The starting design is a 74-residue minibinder that lays its third strand alongside a strand of its target, a putative nickel-responsive regulator from Verrucomicrobiota, and rests its first helix on the target's sheet. All structures and changes in binding described here are computed, and none has been measured.

Target sequence: MTAAAKKDRLARFSVSLPESLLDELDAMVQSRGYASRSQAVAALARDGLIENAARLGTESVAGTISLVYDHTTKGLQTRLAEIQHRHYLLVVSSMHVHLEHHNYMEVLLVQGKASDLQTLANELTTCRGVRTGKLNLTATTIPPLL

Starting design: MIKVLRFELDKNGILHLRVRDSKGEIHLIAIKRMPGLTAKEIKRKAKTIIQISFKAIYGKVEDVDIDLTEIIVN

Folding the sequences together gives this model.
């Protein structure tokens, strides 16, 4: 009798998605060359779990915070700058990109504990007048820039 | 290629960059804290920061040209 090699066994689960989201997923499967929806979902899940583990850790990580806002909104740029100043140890740099009309994209390069970066991102993105905001963590690719 | 058009250190220690990307668009970048670094080290860190910022926005990394003669600040 041969002992079966222990492998990570496959599990099945079912999900219901909005139809438009499923269409987007299928488009990504095609454009990235995944062999199946299952392969694409596994890749997305793995990336999300890596990011979640980084948020729970205490090690310093790097990342970006991207904001989109109407730069003519009264007082908004001053408030965003004040928040960044209060968190100056986390903010390495900022970059402004003009978008169409009155919209700016502001990209902050940040580093610190993931929980601190999330706090900073939350403060910025909840400012009245910020249209969108996103924190992306890139834990290992940026040297400390203190 | 991304070209640094102006490289200026203000009185608060913030490094201000004006850069032009390969499509001709102008971007302003402010970099905080450059303590105790030589000009060569500042140039290298600024290059790295510029590349990371453009990757975050445009998804690609481009070469960066920084001329040291543009670093002089009054």
């Amino acid at each position: 009798m041969t002992a079966a090699a222990k492998k990570d066994r496959l599990a099945r689960f079912s999900v219901s998605l909005p139809e438009s989201l499923l269409d987007e997923l299928d488009a990504m499967v095609q454009s990235r060359g995944y062999a199946s929806r299952s392969q694409a979902v596994a890749a997305l899940a793995r990336d999300g779990l890596i990011e979640n583990a980084a948020r729970l850790g205490t090690e310093s990580v790097a990342g970006t915070i991207s904001l989109v806002y109407d730069h003519t909104t009264k007082g908004l740029q001053t408030r965003l700058a004040e928040i960044q100043h209060r968190h100056y140890l986390l903010v390495v740099s900022s970059m402004h990109v003009h978008l169409e009309h009155h919209n700016y994209m502001e990209v902050l390069l940040v580093q610190g504990k993931a929980s601190d970066l999330q706090t900073l991102a939350n403060e910025l993105t909840t400012c009245r007048g910020v249209r969108t905001g996103k924190l992306n963590l890139t834990a290992t690719t940026i040297p400390p820039l203190l | 290629m991304i070209k640094v058009l102006r490289f200026e250190l203000d009185k608060n220690g913030i490094l201000h960059l004006r850069v032009r990307d390969s499509k001709g668009e102008i971007h302003l970048i402010a970099i905080k804290r450059m303590p105790g670094l030589t000009a060569k080290e500042i140039k290298r860190k600024a290059k790295t920061i510029i590349q990371i910022s453009f990757k975050a926005i445009y998804g690609k990394v481009e070469d960066v040209d920084i001329d040291l003669t543009e670093i002089i600040v009054n």

Binder residues Leu28, Ala30 and Lys32 form backbone hydrogen bonds with target His96, Ser94 and Val92, respectively. The alternating binder residues His27, Ile29 and Ile31 lie over target Val97, Met95 and Ser93. From the helix, Ile49, Ile52, Phe54 and Ile57 cover a hydrophobic target patch made of Val92, Met95, Val97, Met105, Val107 and Leu109. Each variant is made from, and compared with, the best binder so far, called the parent sequence.

The first variant, A30M, lengthens a strand residue that pairs with target Ser94 through its backbone. Predicted binding is essentially unchanged. Met30 keeps that pairing, and binder Met34 picks up target Leu146. A backbone contact probably depends little on the side chain's length.

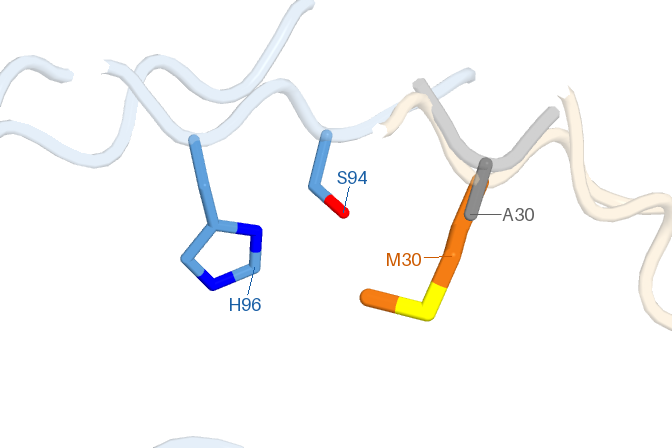
A30M beside target Ser94 and His96, with the old side chain in gray, the new one in orange and target residues in blue. Here and below, any dashes link polar atoms that lie close in one sampled model; the text counts only contacts that most of the models share.

A30Q/I57F changes the same position together with helix residue Ile57, which touches target Met95, Val97, Met105 and Val107. The variant is predicted to bind about as tightly as the parent sequence, which is retained. Gln30 preserves the backbone pairing, and Phe57 keeps all but the Val107 contact, suggesting that one large hydrophobic group substitutes for another without benefit.

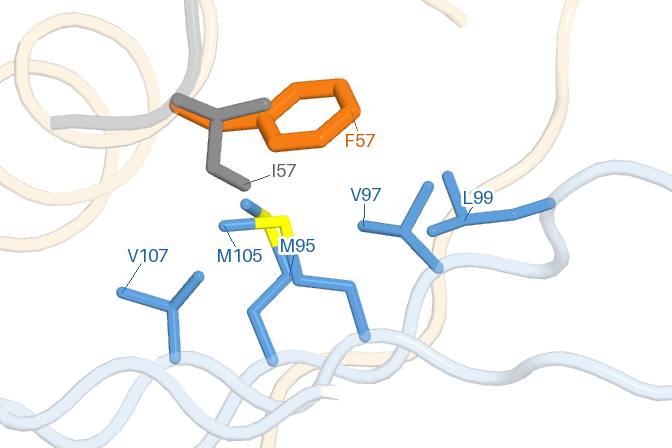
I57F among target Met95, Val97, Leu99, Met105 and Val107.

F54M replaces a helix residue whose ring lies against target Met95. This variant is predicted to bind more weakly, and it cannot be placed reliably on the target. The rigid ring may support the packing between helix and sheet better than a flexible methionine does.

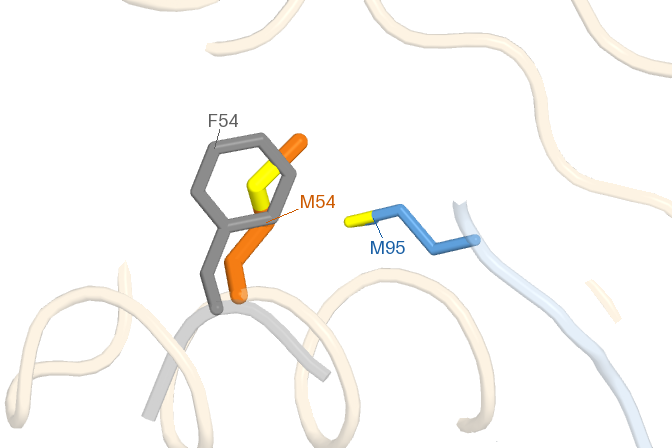
F54M next to target Met95.

In I29L/I31N, the mutations fall on the strand isoleucines that contact target Met95 and Ser93, respectively. Much weaker binding is predicted, with no dependable model of the complex. Losing β-branched side chains, which favor strands, and adding a polar amide could both contribute, but their effects cannot be separated.

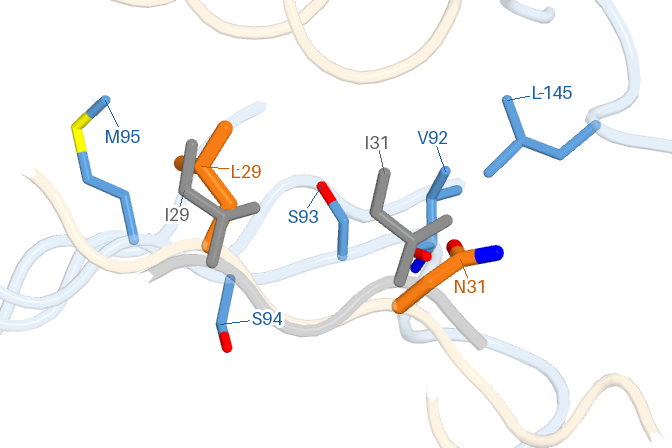
I29L and I31N with target Val92, Ser93, Ser94, Met95 and Leu145.

K32E/F54V reverses the charge of the residue paired with target Val92 and shrinks the one resting on target Met95. The result is predicted to bind far more weakly, and its position on the target is uncertain. A cost from removing the ring would agree with F54M, although the charge reversal may also matter.

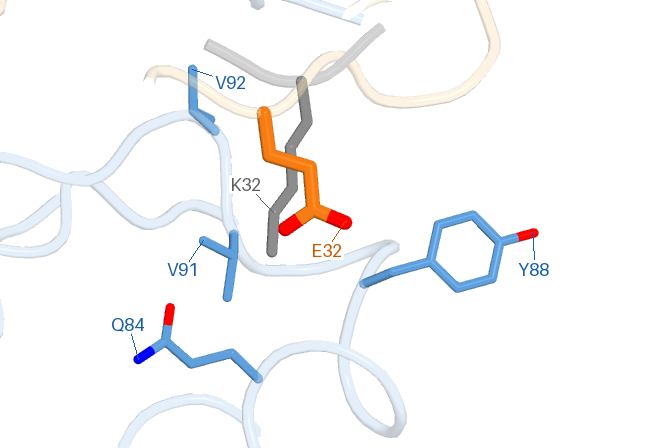
K32E, laid onto the earlier design's pose, near target Gln84, Tyr88, Val91 and Val92.

A30P/K45Y alters the backbone partner of target Ser94 and a helix lysine that grazes target Pro144 and Leu145. The pair weakens predicted binding and leaves no well-defined complex. Proline lacks the amide hydrogen used in strand pairing, which makes it a plausible cause, though the tyrosine is not tested separately.

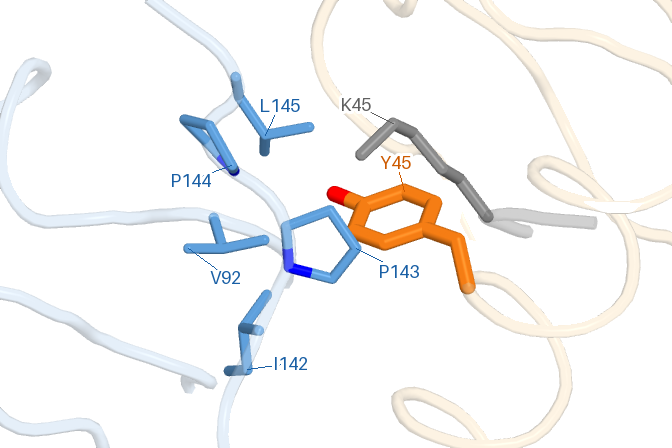
K45Y with target Val92, Ile142, Pro143, Pro144 and Leu145.

I49F puts an aromatic ring where the helix meets target Val92 and Leu109. The variant is predicted to bind much more weakly. No trustworthy placement emerges, so the cause can only be inferred: a space that suits isoleucine may not accommodate the broader ring.

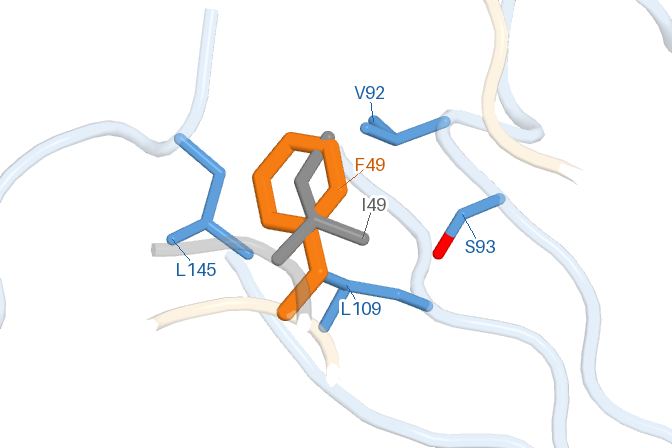
I49F near target Val92, Ser93, Leu109 and Leu145.

I31Q changes only the strand residue lying over target Ser93. Predicted binding is weaker, and the new contacts cannot be assigned with confidence. Although serine is polar, the neighboring target residues Val92 and Leu145 are hydrophobic and probably suit isoleucine better than an amide.

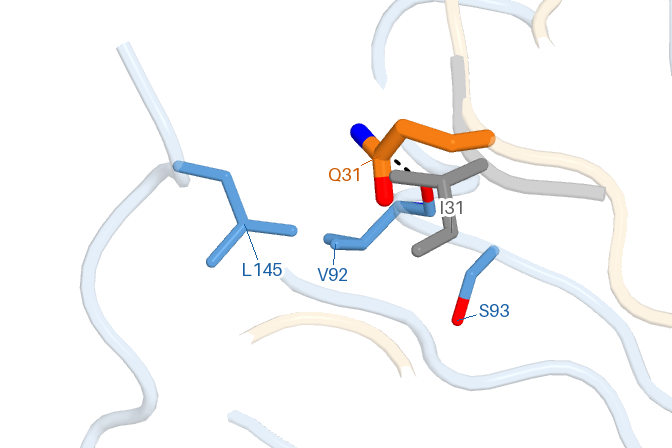
I31Q beside target Val92, Ser93 and Leu145.

E25I replaces a glutamate early in the third strand that has no persistent contact with the target. This variant is predicted to bind more tightly and succeeds the starting design as the parent sequence. Ile25 brushes target Val97, binder Ser53 gains contact with target Met95, and binder Ile57 loses Val97. Because the direct contact is so light, the gain may owe as much to isoleucine's preference for strands, or to removing a charge near a hydrophobic surface.

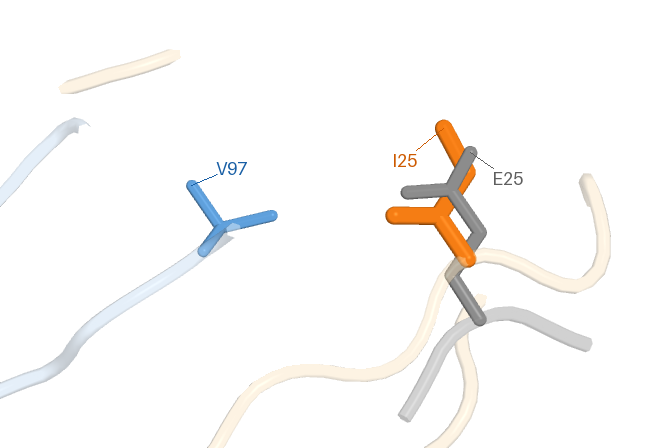
E25I next to target Val97.

I29F/R33V enlarges a strand residue that contacts target Met95 and replaces a loop arginine that just reaches target Leu146. Predicted binding stays about level, and neither mutation is kept. Phe29 still meets Met95, but binder Ser53 and Phe54 no longer do, and Val33 makes no lasting contact. The ring may simply take over packing that the helix had supplied.

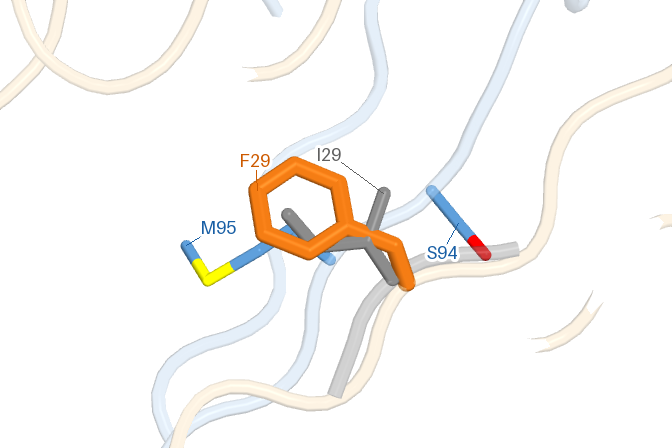
I29F with target Ser94 and Met95.

I57A trims to a methyl group the helix residue that now touches target Met95, Met105 and Val107. The variant is predicted to bind much more tightly, and the mutation is carried forward with E25I. Ala57 retains only Met105, which binder Tyr58 now also contacts. A small residue probably lets the helix settle and bring the tyrosine against the target, consistent with the lack of gain in the earlier Phe57 variant.

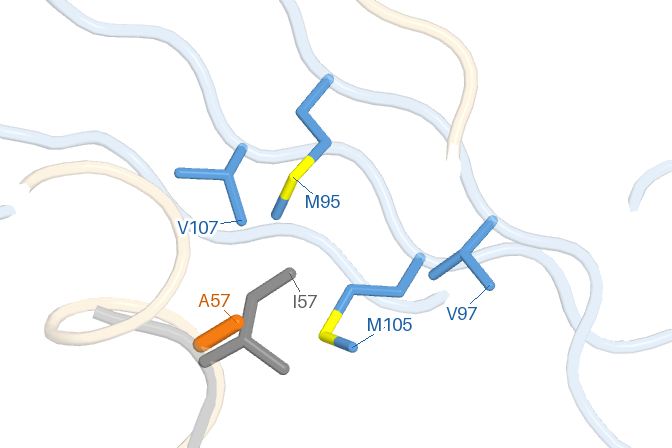
I57A among target Met95, Val97, Met105 and Val107.

I29T/Y58V places a polar side chain at the strand contact with target Met95 and shortens the helix residue on target Met105. Binding is predicted to be far weaker. Thr29 still touches Met95, but Val58 has no stable contact, and binder Ala57 loses Met105. Uncovering that methionine is a likely cost, to which the threonine hydroxyl may add.

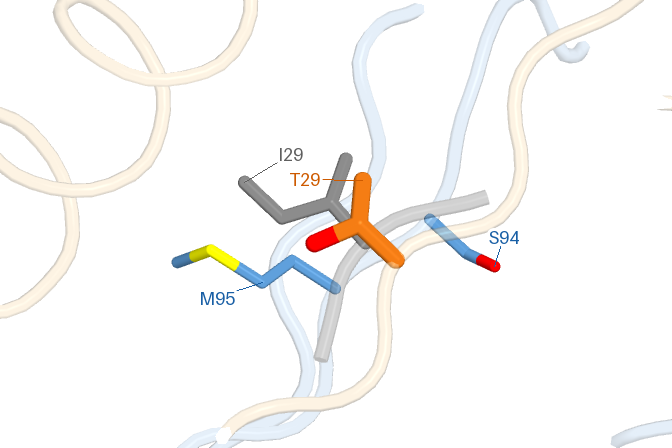
I29T beside target Ser94 and Met95.

F7A/P35D changes a residue in the first strand and another in a loop, neither in sustained contact with the target. The combination is predicted to bind more tightly and becomes the parent sequence. Ala7 and Asp35 also make no steady contact, so the contacts do not explain the gain, and neither mutation can be credited alone.

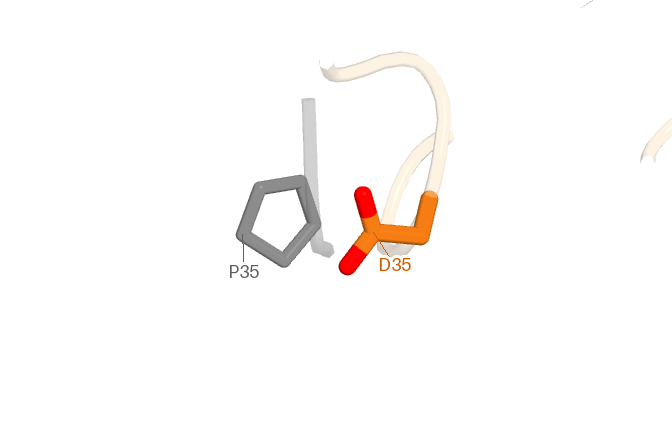
P35D, with no target residue close enough to be drawn.

H27I substitutes an aliphatic side chain for the strand histidine lying across target Met95 and Val97. Predicted binding falls sharply. Ile27 touches the same residues, but binder Ala57 leaves target Met105, and binder Lys32 loses the hydrogen bonds it makes in the parent sequence to the backbone of target Tyr88 and Val91. Binder Arg33 bonds to Val91 instead. The flat histidine ring may help seat the whole binder.

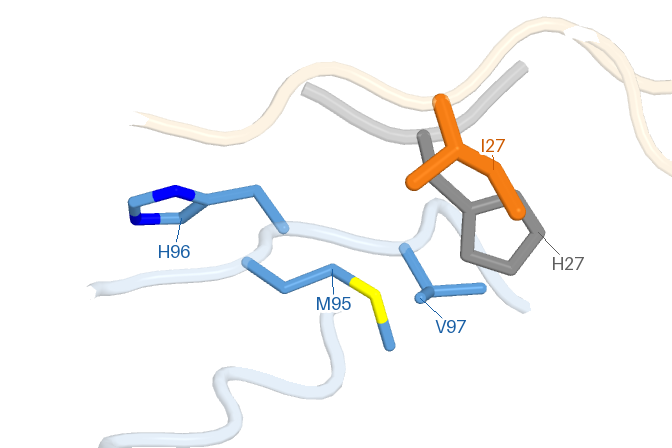
H27I with target Met95, His96 and Val97.

Y58M exchanges the aromatic residue on target Met105 for a flexible one. The variant is predicted to bind far more weakly. Met58 contacts target Val97 instead, binder His27 loses target Met95, and binder Arg33 replaces Lys32 in bonding to the backbone of target Tyr88 and Val91. Together with the Val58 variant, this suggests that the tyrosine's fit against Met105 anchors the end of the helix.

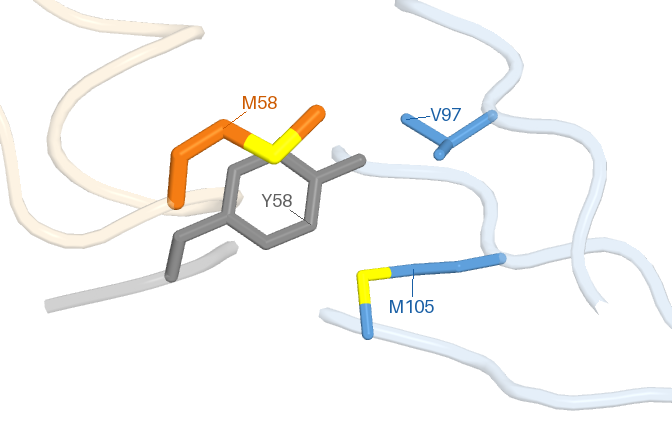
Y58M near target Val97 and Met105.

I29V/I31L makes conservative changes to the strand residues over target Met95 and Ser93. A large loss of binding is predicted. Val29 keeps Met95, while Leu31 only skims target Val92 and Ser93. Binder Lys32 loses its contacts with target Tyr88 and its hydrogen bond to Val91, and binder Arg33 bonds to the Tyr88 backbone. Since both replacements are hydrophobic, shape appears to matter at one or both positions.

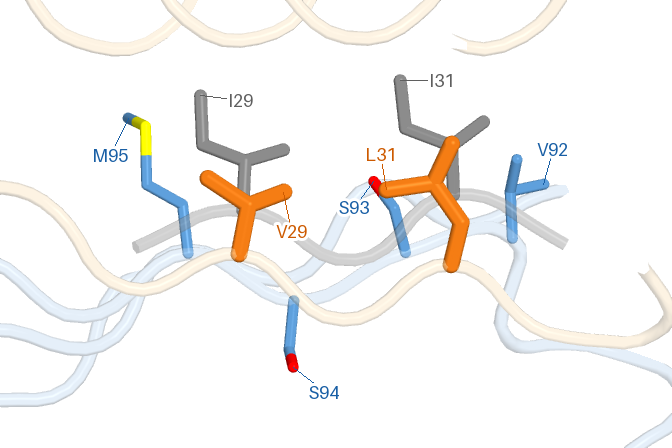
I29V and I31L along target Val92, Ser93, Ser94 and Met95.

I31R/A56M lengthens both the strand residue on target Ser93 and a helix alanine that touches target Thr64. This variant is predicted to bind more weakly. Arg31 spreads over target Val92, Ser93 and Leu145, Met56 adds target Leu109, and binder Ile49 reaches Ser93. However, binder Lys32 loses its hydrogen bonds to target Tyr88 and Val91, and binder Arg33 trades target Leu146 for a bond to Val91. The extra packing may not repay those losses or the cost of a charge in hydrophobic surroundings.

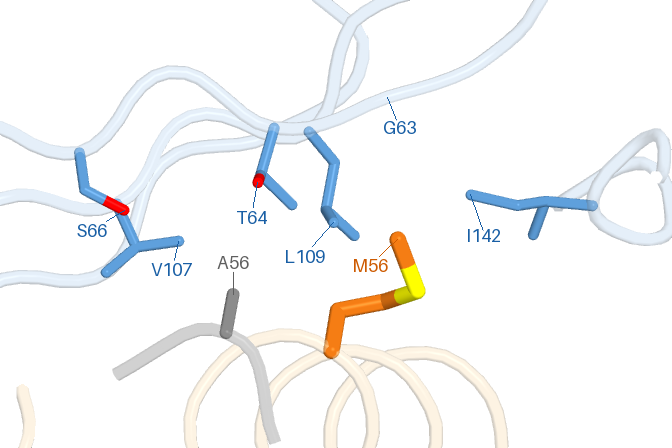
A56M with target Gly63, Thr64, Ser66, Val107, Leu109 and Ile142.

The best design overall is F7A/E25I/P35D/I57A, which is predicted to bind much more tightly than the starting design.

Final design: MIKVLRAELDKNGILHLRVRDSKGIIHLIAIKRMDGLTAKEIKRKAKTIIQISFKAAYGKVEDVDIDLTEIIVN

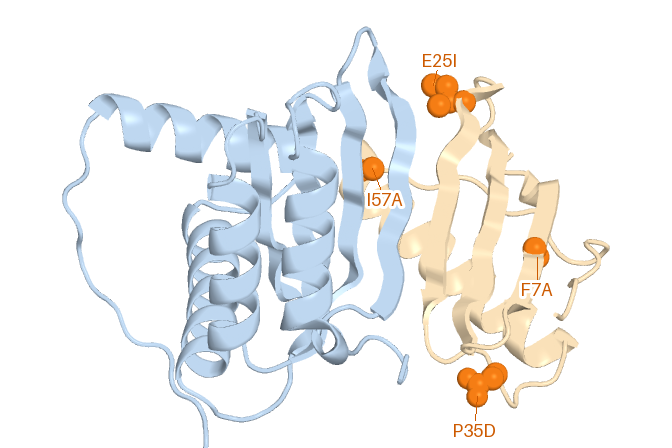
The final complex, with the target in pale blue, the binder in pale orange and side chains that differ from the start as orange spheres.

Against this target, the predictions favor a binder that extends the sheet and covers its hydrophobic face with closely fitted side chains. Binder positions 28, 30 and 32 supply the backbone pairing, and position 30 accepts alanine, methionine or glutamine but probably not proline. His27, Ile29 and Ile31 are the preferred cover for target Val97, Met95 and Ser93, with phenylalanine apparently tolerated at 29. Lysine at 32 adds hydrogen bonds to the backbone of target Tyr88 and Val91, which several variants with weaker predicted binding lose.

On the helix, the predictions favor isoleucine at 49 against target Leu109, phenylalanine at 54 against target Met95, and a small alanine at 57 beside tyrosine at 58, both against target Met105. Outside this core, they favor isoleucine over glutamate at 25, and Ala7 with Asp35 as a pair. They argue against phenylalanine at 49, polar or charged residues at 31, and removing the rings at 27, 54 or 58. Fit appears to count for more than bulk, since the largest predicted gain comes from making a side chain smaller.